# Nanobody design against a bacterial DUF86 domain-containing protein

## Target and site

The target was a bacterial DUF86 domain-containing protein, possibly a single domain of it. The site was a largely helical surface mixing hydrophobic and polar side chains, with loops at its edge. The binder was a nanobody with three variable loops, CDR1 to CDR3, numbered here sequentially along the chain rather than by an antibody scheme. All structures and binding effects were predicted by computation, not measured.

Target sequence: MSRDDAALLDIIRAGQLILEFAQGLSREQLNSDVRTQSAILYQIAVMGEATKRLSREFREQHPEAPWDDMAGMRDIVAHQYDRIDLDIVWQVIQRNIPELLSVLVTLLPHPDP

Starting design: QVQLVEYGGGSVQAGGYLRLSCVASGSISDALIMGWYRQAPGKERELVASIIVNGITNYADSVKGRFTISRDNAKNTVYLQMNSLKPEDTAVYYCAALVLDYRIRSYWGQGTQVTVSS

The predicted pose of the binder on its target:
Amino acid sequence: MSRDDAALLDIIRAGQLILEFAQGLSREQLNSDVRTQSAILYQIAVMGEATKRLSREFREQHPEAPWDDMAGMRDIVAHQYDRIDLDIVWQVIQRNIPELLSVLVTLLPHPDP
Amino acid sequence: QVQLVEYGGGSVQAGGYLRLSCVASGSISDALIMGWYRQAPGKERELVASIIVNGITNYADSVKGRFTISRDNAKNTVYLQMNSLKPEDTAVYYCAALVLDYRIRSYWGQGTQVTVSS
């Protein structure tokens, strides 16, 4: 398994966990359910770190993916002032992760018969 | 194991509509994402629309407002309603699924041709 393949799997697994944790969650509950909020934020950071491990060559070969948005996800949770913009987190859950995963479907190897 | 079969392709005039269906065999309830992708001659395969396990949908900018993806879990089927078709929509349309057990696998159908004439 290549380093890019391993990073890609880590990105997808983190995305899966975020979507599972967010299932049924309202925007208001993202603010009030601190346990679920913390779990989501941790996986956003994991996803951002895994994205940084992808090679420049891999990212250049697949410009349709939102690599800039993905690379910035770690910064969302690592504010110096410990203030997290939950509207941005909500956009990550509702738009960025579904968009990313939909593109990554085209990048995965097909199972062999 | 998941097998996907597309139905509903064909030829229509610009401004027309088509409804594609993708029937899955096996357990599609485990799919994180179901989606429609298309490939025109000489171009790379591109996302058209997707629906994830929690119901969130994603659309390519070129089809927003014209295409609608939906899922019927009881029938193991995902639909793509294509309205206001344009010649630029001409492509082979593929159904795909991302399944997340202990392995991450994508599954693809054989494709169905959609041709939109002026």
């Amino acid at each position: 398994m290549s380093r890019d393949d391993a990073a890609l799997l880590d990105i997808i697994r983190a995305g899966q966990l975020i979507l599972e944790f967010a299932q049924g969650l309202s925007r208001e509950q993202l603010n009030s359910d601190v346990r679920t909020q913390s779990a989501i934020l941790y996986q956003i950071a994991v996803m951002g770190e895994a994205t940084k491990r992808l090679s420049r060559e891999f990212r250049e070969q697949h410009p349709e993916a939102p690599w800039d948005d993905m690379a910035g996800m770690r910064d969302i949770v690592a504010h110096q002032y410990d203030r997290i913009d939950l509207d941005i987190v909500w956009q990550v859950i509702q738009r960025n992760i579904p968009e990313l995963l939909s593109v990554l479907v085209t990048l995965l190897p097909h199972p062999d018969p | 194991q998941v097998q996907l079969v597309e139905y509903g392709g064909g030829s229509v005039q610009a401004g027309g509509y088509l409804r594609l269906s993708c029937v899955a065999s096996g357990s599609i309830s485990d799919a994180l994402i179901m989606g429609w992708y298309r490939q025109a001659p000489g171009k790379e395969r591109e996302l058209v629309a997707s629906i994830i396990v929690n119901g969130i949908t994603n659309y390519a900018d070129s089809v927003k407002g014209r295409f609608t993806i939906s899922r019927d879990n009881a029938k193991n089927t995902v639909y793509l309603q294509m309205n206001s078709l344009k010649p630029e929509d001409t492509a082979v349309y593929y159904c795909a699924a991302l399944v997340l057990d202990y392995r991450i696998r994508s599954y693809w159908g054989q494709g169905t041709q959609v041709t939109v004439s002026s």

Each step edited the nanobody and was compared with the working design, the best found up to that point.

## CDR1 and its neighbouring loops

Step 1 combined Leu32 to Ile in CDR1, Val53 to Ser in CDR2 and Leu100 to Asp in CDR3. The variant outperformed the start in silico and became the working design. Asp100 traded packing on target Gln16 for a salt bridge with target Arg13, a plausible but unisolated source of the gain. Ile32 kept target Gln16 but lost Leu101, and position 53 made no lasting contact in either form.

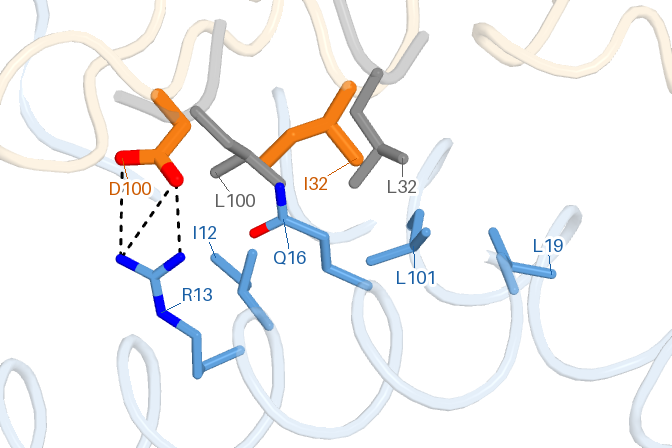
Leu32 to Ile and Leu100 to Asp near target Arg13, Gln16 and Leu101, with old side chains gray, new ones orange and target residues blue. Dashes in these pictures mark polar contacts in a single prediction; only those that persist from model to model count as bonds in the text.

Step 2, Ile33 to Asn in CDR1, underperformed in silico and was dropped. Isoleucine had packed on target Leu101 and Ser102, which asparagine only grazed. A polar amide was probably a poor partner for the exposed leucine.

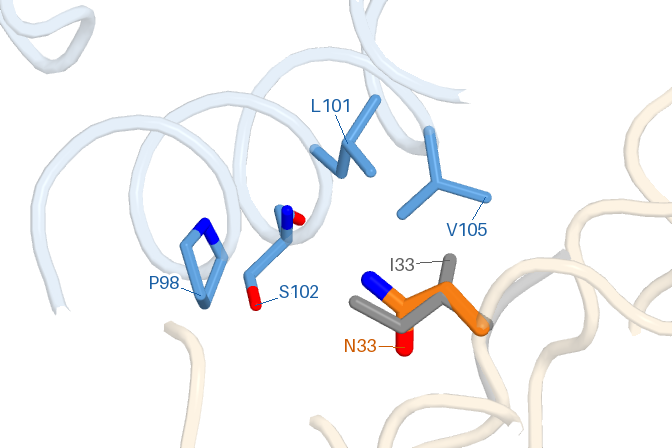
Ile33 to Asn beside target Leu101 and Ser102.

With Ile32 to Phe, step 3 outperformed the working design in silico and replaced it. Isoleucine had reached only target Gln16, whereas the ring also lay against Leu19 and Leu101. This wider hydrophobic coverage apparently outweighed losses elsewhere, including the Asp100 salt bridge and the packing of binder Ile33 on target Ser102.

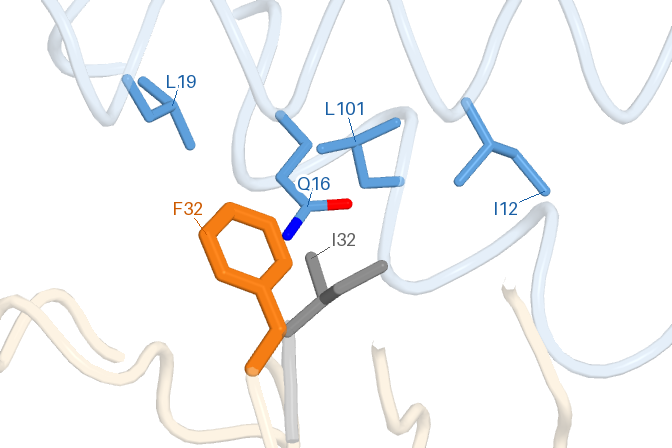
Ile32 to Phe among target Gln16, Leu19 and Leu101.

Step 4 changed Asn58 to Lys in CDR2, which underperformed in silico and was not kept. Lysine retained packing on target Pro98 and Glu99, and added packing and a backbone hydrogen bond with Arg95. It also put a positive charge beside that arginine, a likely penalty, while binder Phe32 lost target Leu19.

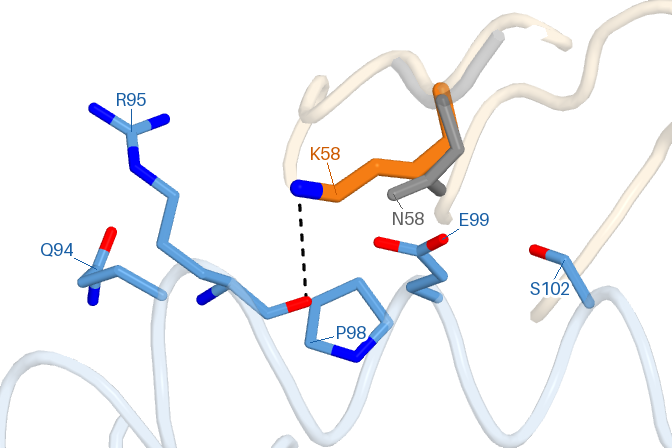
Asn58 to Lys near target Arg95, Pro98 and Glu99.

Ile33 to Phe, in step 5, outperformed the working design in silico and was carried forward. Where isoleucine had met only target Leu101, the ring spanned Leu101, Ser102 and Val105. Binder Phe32 shifted from target Leu19 to Ile12, and binder Leu98 gained target Leu101. A more continuous hydrophobic cover seemed to compensate for the hydrogen bonds lost by binder Ser50 and Asp100.

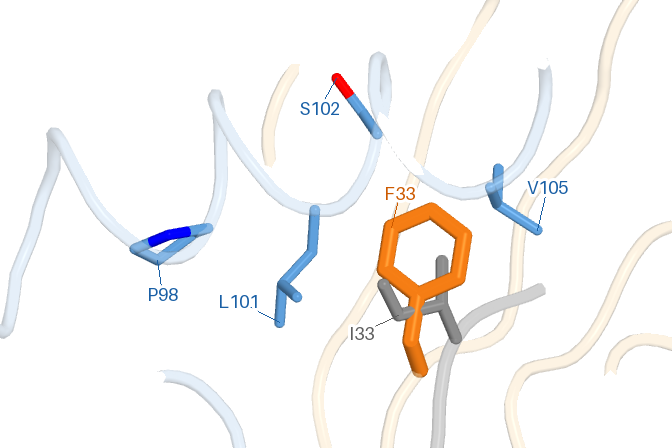
Ile33 to Phe against target Leu101, Ser102 and Val105.

## CDR3 and the flanking contacts

Step 6 made Phe32 to Leu, Asn54 to Thr in CDR2 and Ile104 to Phe in CDR3. It underperformed by a wide margin in silico and was discarded. Leu32 exchanged target Ile12 for Leu19, which Thr54 also packed on, and Phe104 exchanged target Leu9 for Gln16. Binder Leu98 lost target Leu101 and Val105. Disturbed hydrophobic packing was a plausible cause, though no single edit could be blamed.

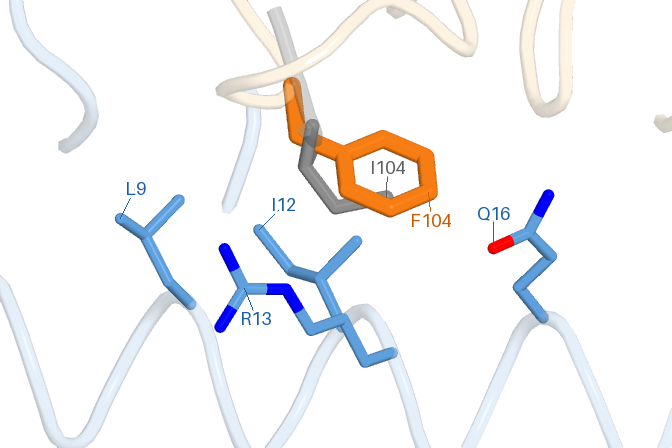
Ile104 to Phe near target Leu9, Ile12, Arg13 and Gln16.

Step 7, Tyr102 to Gly in CDR3, performed about equally in silico, so tyrosine stayed. The ring had made no persistent target contact, and glycine only brushed target Arg13, suggesting that this side chain contributed little.

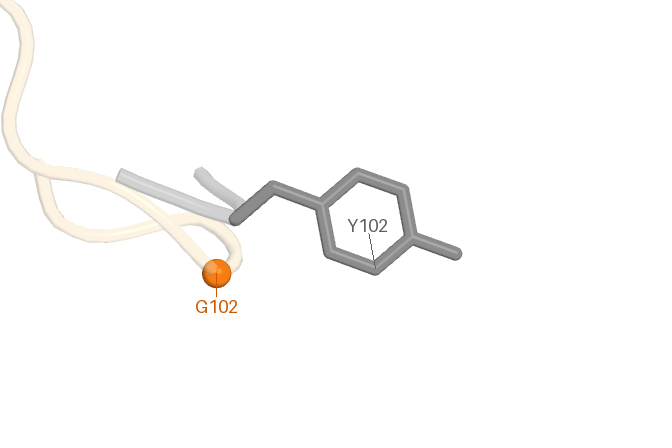
Tyr102 to Gly, with no target residue close enough to be drawn.

In step 8, Asn58 to Ser, Leu98 to Ile and Asp100 to Tyr together underperformed heavily in silico, and none was kept. Ser58 was out of contact, and Tyr100 gave up the salt bridge while scarcely reaching target Arg13. Ile98 added target Leu104 and Leu108 to its packing, but binder Tyr37, Ile56 and Ile104 each lost contact with part of the site. Local gains may have come at the expense of overall fit.

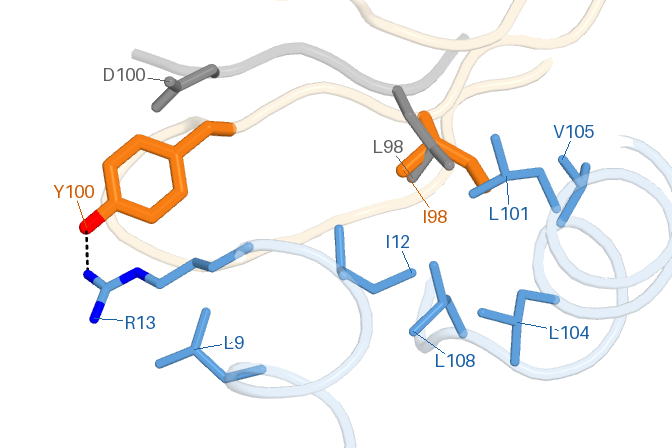
Leu98 to Ile and Asp100 to Tyr near target Arg13, Leu101, Leu104, Val105 and Leu108.

Step 9 changed Ser106 to Lys in CDR3, underperformed markedly in silico and was rejected. Lysine kept serine's packing on target Leu108, added a hydrogen bond to its backbone and reached Val105, while binder Leu98 lost target Leu101. The contacts did not readily explain so large a drop, although a long, charged side chain may have suited this hydrophobic spot poorly.

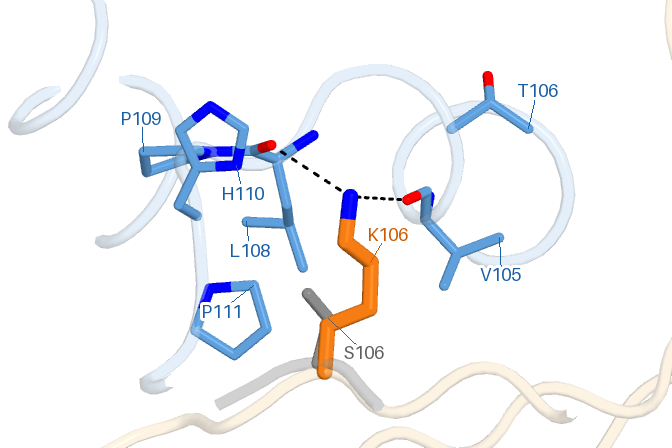
Ser106 to Lys beside target Val105 and Leu108.

## The CDR1 pair and CDR2

Phe32 to Ile, made alone in step 10, underperformed severely in silico, and phenylalanine was retained. The smaller side chain held target Gln16 but lost Ile12 and Leu101, and binder Leu98 also lost target Leu101. The ring thus appeared to help bridge the two target helices.

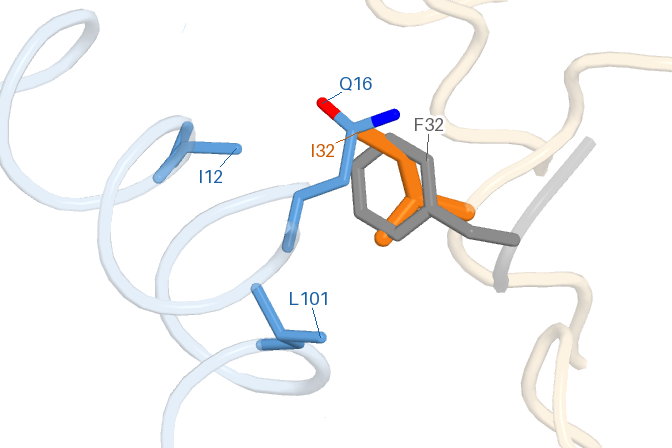
Phe32 to Ile near target Ile12, Gln16 and Leu101.

Step 11 combined Phe33 to Arg, Asn54 to Asp and Asn58 to Tyr. It underperformed greatly in silico and was dropped. No reliable binding arrangement was predicted, so new contacts could not be assigned. Both asparagines had been marginal, which made a charge replacing the ring over target Leu101 and Val105 the likeliest, though unproven, cause.

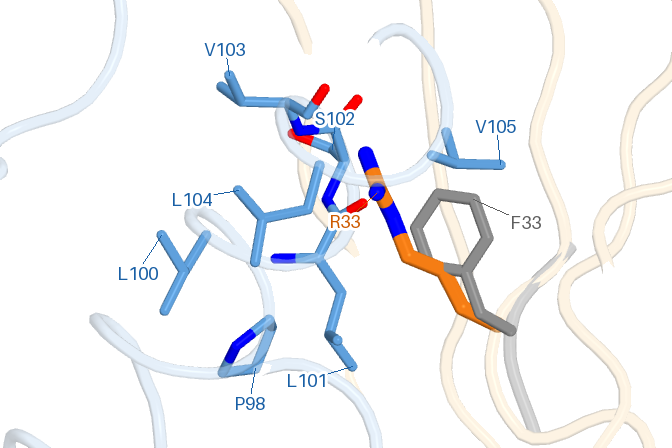
Phe33 to Arg near target Leu101, Ser102 and Val105, with the variant laid onto the earlier design's pose.

Step 12 brought together Phe32 to Ile, Ile52 to Thr in CDR2 and Ser106 to Ala. It roughly matched the working design in silico and was not adopted. Ile32 again held only target Gln16, while Thr52 and Ala106 preserved their predecessors' packing. Binder Asn54, however, now packed on target Leu19 and Gln23 and hydrogen-bonded to the Leu19 backbone. Given step 10, the companion edits seemed to offset the missing ring, perhaps through this new bond.

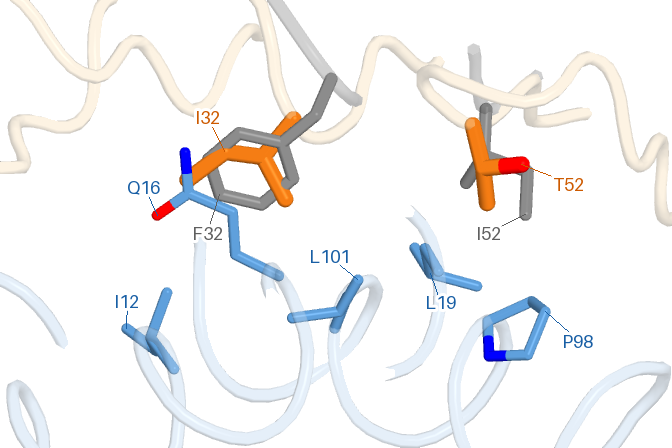
Phe32 to Ile and Ile52 to Thr near target Ile12, Gln16, Leu19, Pro98 and Leu101.

In step 13, Phe33 to Val, Ser53 to Asn and Ile56 to Leu in CDR2 underperformed in silico and were set aside. Val33 kept target Leu101 but lost Ser102 and Val105, Leu56 kept target Gln94 but lost Pro98, and Asn53 made no stable contact. A regained hydrogen bond from binder Ser50 to target Ser102 apparently did not make up for the thinner packing.

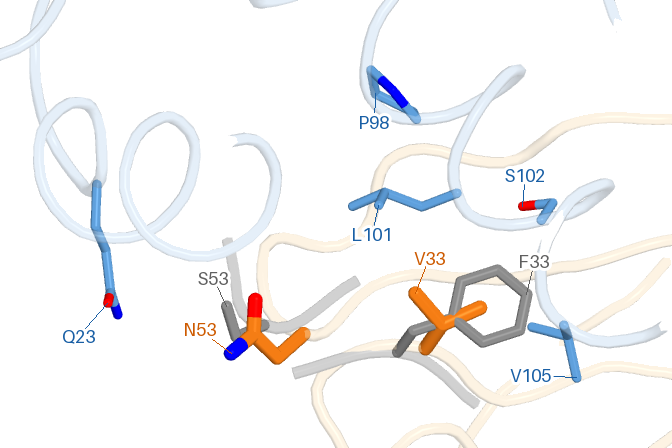
Phe33 to Val and Ser53 to Asn near target Gln23, Leu101, Ser102 and Val105.

Step 14 made Phe33 to Ser, Ile56 to Leu and Ile104 to Leu, underperformed sharply in silico and was discarded. The variant could not be placed on the target with confidence. All the replaced residues had packed on the target, but a small polar group at position 33 was the most drastic change and the leading suspect.

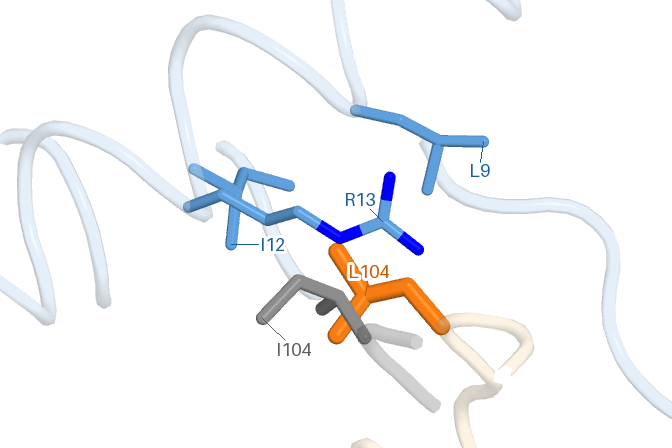
Ile104 to Leu near target Leu9, Ile12 and Arg13.

## The three loops across the helical face

Asn54 to Asp, Asn58 to Ser and Leu98 to Lys formed step 15, which underperformed by far in silico and was not kept. Again the predicted placement was unreliable. Leu98 had rested on target Leu101 and Val105, where burying a charge would probably be costly, though the other edits may have contributed.

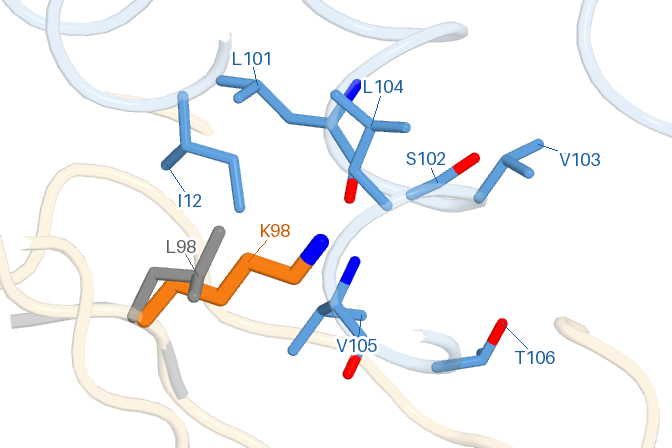
Leu98 to Lys near target Ile12, Leu101 and Val105, with the variant laid onto the earlier design's pose.

Step 16 combined Ile52 to Thr, Asp100 to Tyr and Arg105 to Gly in CDR3. It outperformed the working design in silico, and all three edits were carried forward. Tyr100 replaced the salt bridge with a hydrogen bond to target Arg13 and packing on Arg13 and Gln16, a fit it had not achieved in step 8. Thr52 stayed on target Leu19 and Pro98, and binder Asn54 engaged target Leu19 and Gln23 as in step 12, suggesting that threonine let that loop settle closer. Position 105 remained out of contact, and credit could not be divided.

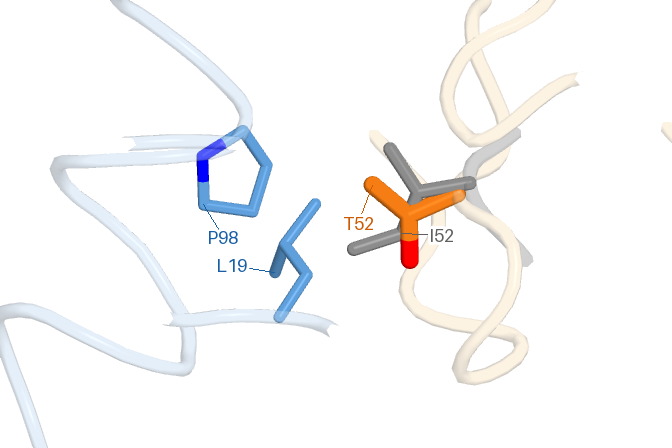
Ile52 to Thr beside target Leu19 and Pro98.

Step 17, Phe32 to Tyr, underperformed substantially in silico and was rejected. The ring kept target Ile12 and Gln16 but lost Leu101, while binder Tyr100 and Ile104 lost packing on target Gln16 and Arg13, respectively. The added hydroxyl probably fitted poorly in this hydrophobic space and displaced its neighbours.

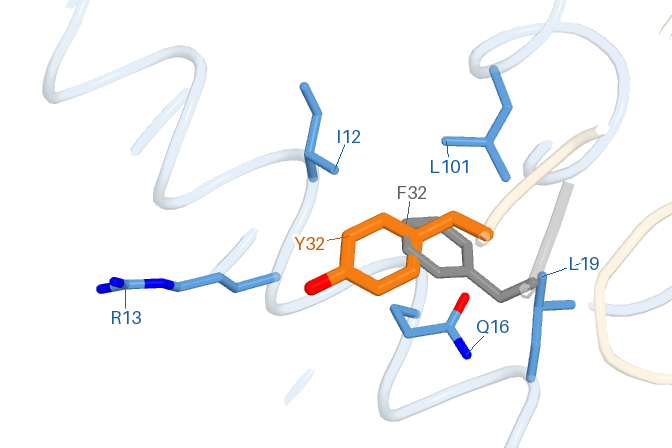
Phe32 to Tyr among target Ile12, Gln16 and Leu101.

In step 18, Phe32 to Asn, Ser53 to Glu and Tyr100 to Ser underperformed steeply in silico and were dropped. Asn32 hydrogen-bonded to target Gln16 but abandoned Ile12 and Leu101, Ser100 lost target Arg13, and Glu53 only skimmed target Gln23. The new polar contact appeared a poor exchange for two aromatic rings.

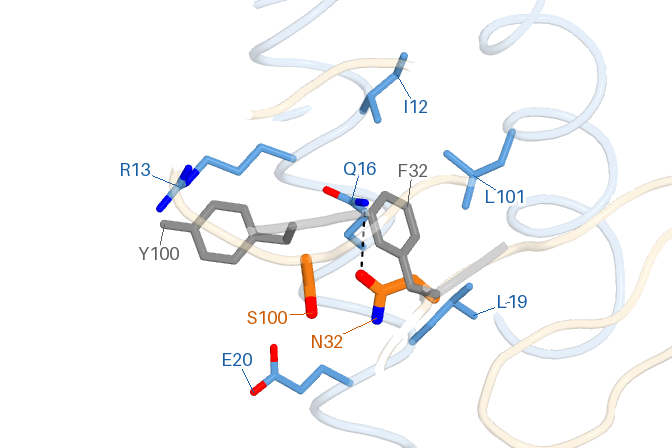
Phe32 to Asn and Tyr100 to Ser near target Ile12, Arg13, Gln16 and Leu101.

Step 19 changed Ser50 to Ala in CDR2 and performed on a par with the working design in silico, so serine remained. By then it was only grazing target Ser102, and alanine made no regular contact, suggesting that the hydroxyl was dispensable.

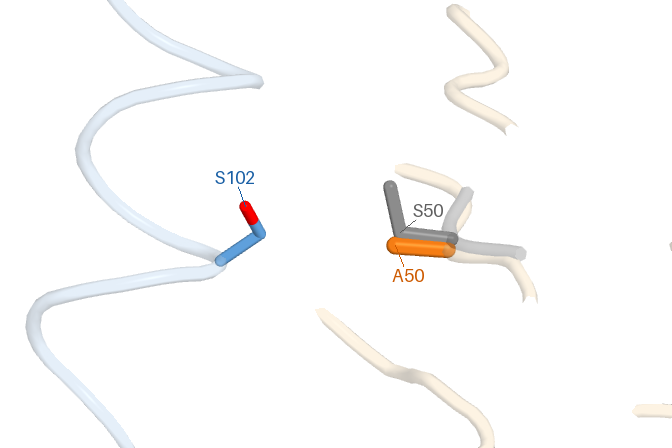
Ser50 to Ala near target Ser102.

## The assembled interface

The design from step 16 was the best overall and far outperformed the start in silico, with a confidently predicted interface. It differed from the start by Leu32 to Phe, Ile33 to Phe, Ile52 to Thr, Val53 to Ser, Leu100 to Tyr and Arg105 to Gly.

Final design: QVQLVEYGGGSVQAGGYLRLSCVASGSISDAFFMGWYRQAPGKERELVASITSNGITNYADSVKGRFTISRDNAKNTVYLQMNSLKPEDTAVYYCAALVYDYRIGSYWGQGTQVTVSS

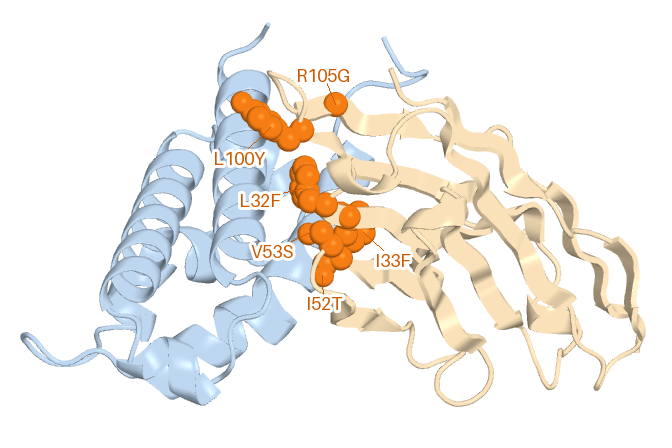
The whole final complex, with the target pale blue, the binder pale orange and side chains that differ from the start as orange spheres.

The predictions favored hydrophobic cover of target Ile12, Leu101 and Val105, supplied by binder Phe32, Phe33 and Leu98. Single edits supported phenylalanine at both CDR1 positions, whereas the case for Leu98 rested on its contacts and on combined edits. Binder Ile104 extended the cover to target Leu9, and framework Tyr37, Leu47 and Trp108, never edited, lay along target Ser102, Val105, Thr106 and His110.

Around that core, the predictions favored a binder residue at position 100 able to engage target Arg13, whether aspartate or a well-seated tyrosine. In CDR2 they favored Thr52 accompanied by Asn54 bonding to the target Leu19 backbone, with Ile56 resting on target Gln94 and Pro98. Binder positions 50 and 102 tolerated smaller side chains.

The predictions disfavored smaller or polar replacements for the CDR1 rings, including tyrosine at position 32, although companion edits once offset isoleucine there. They also disfavored lysine at binder position 58 beside target Arg95, lysine at binder position 106 and, less certainly, any charge placed over target Leu101 and Val105.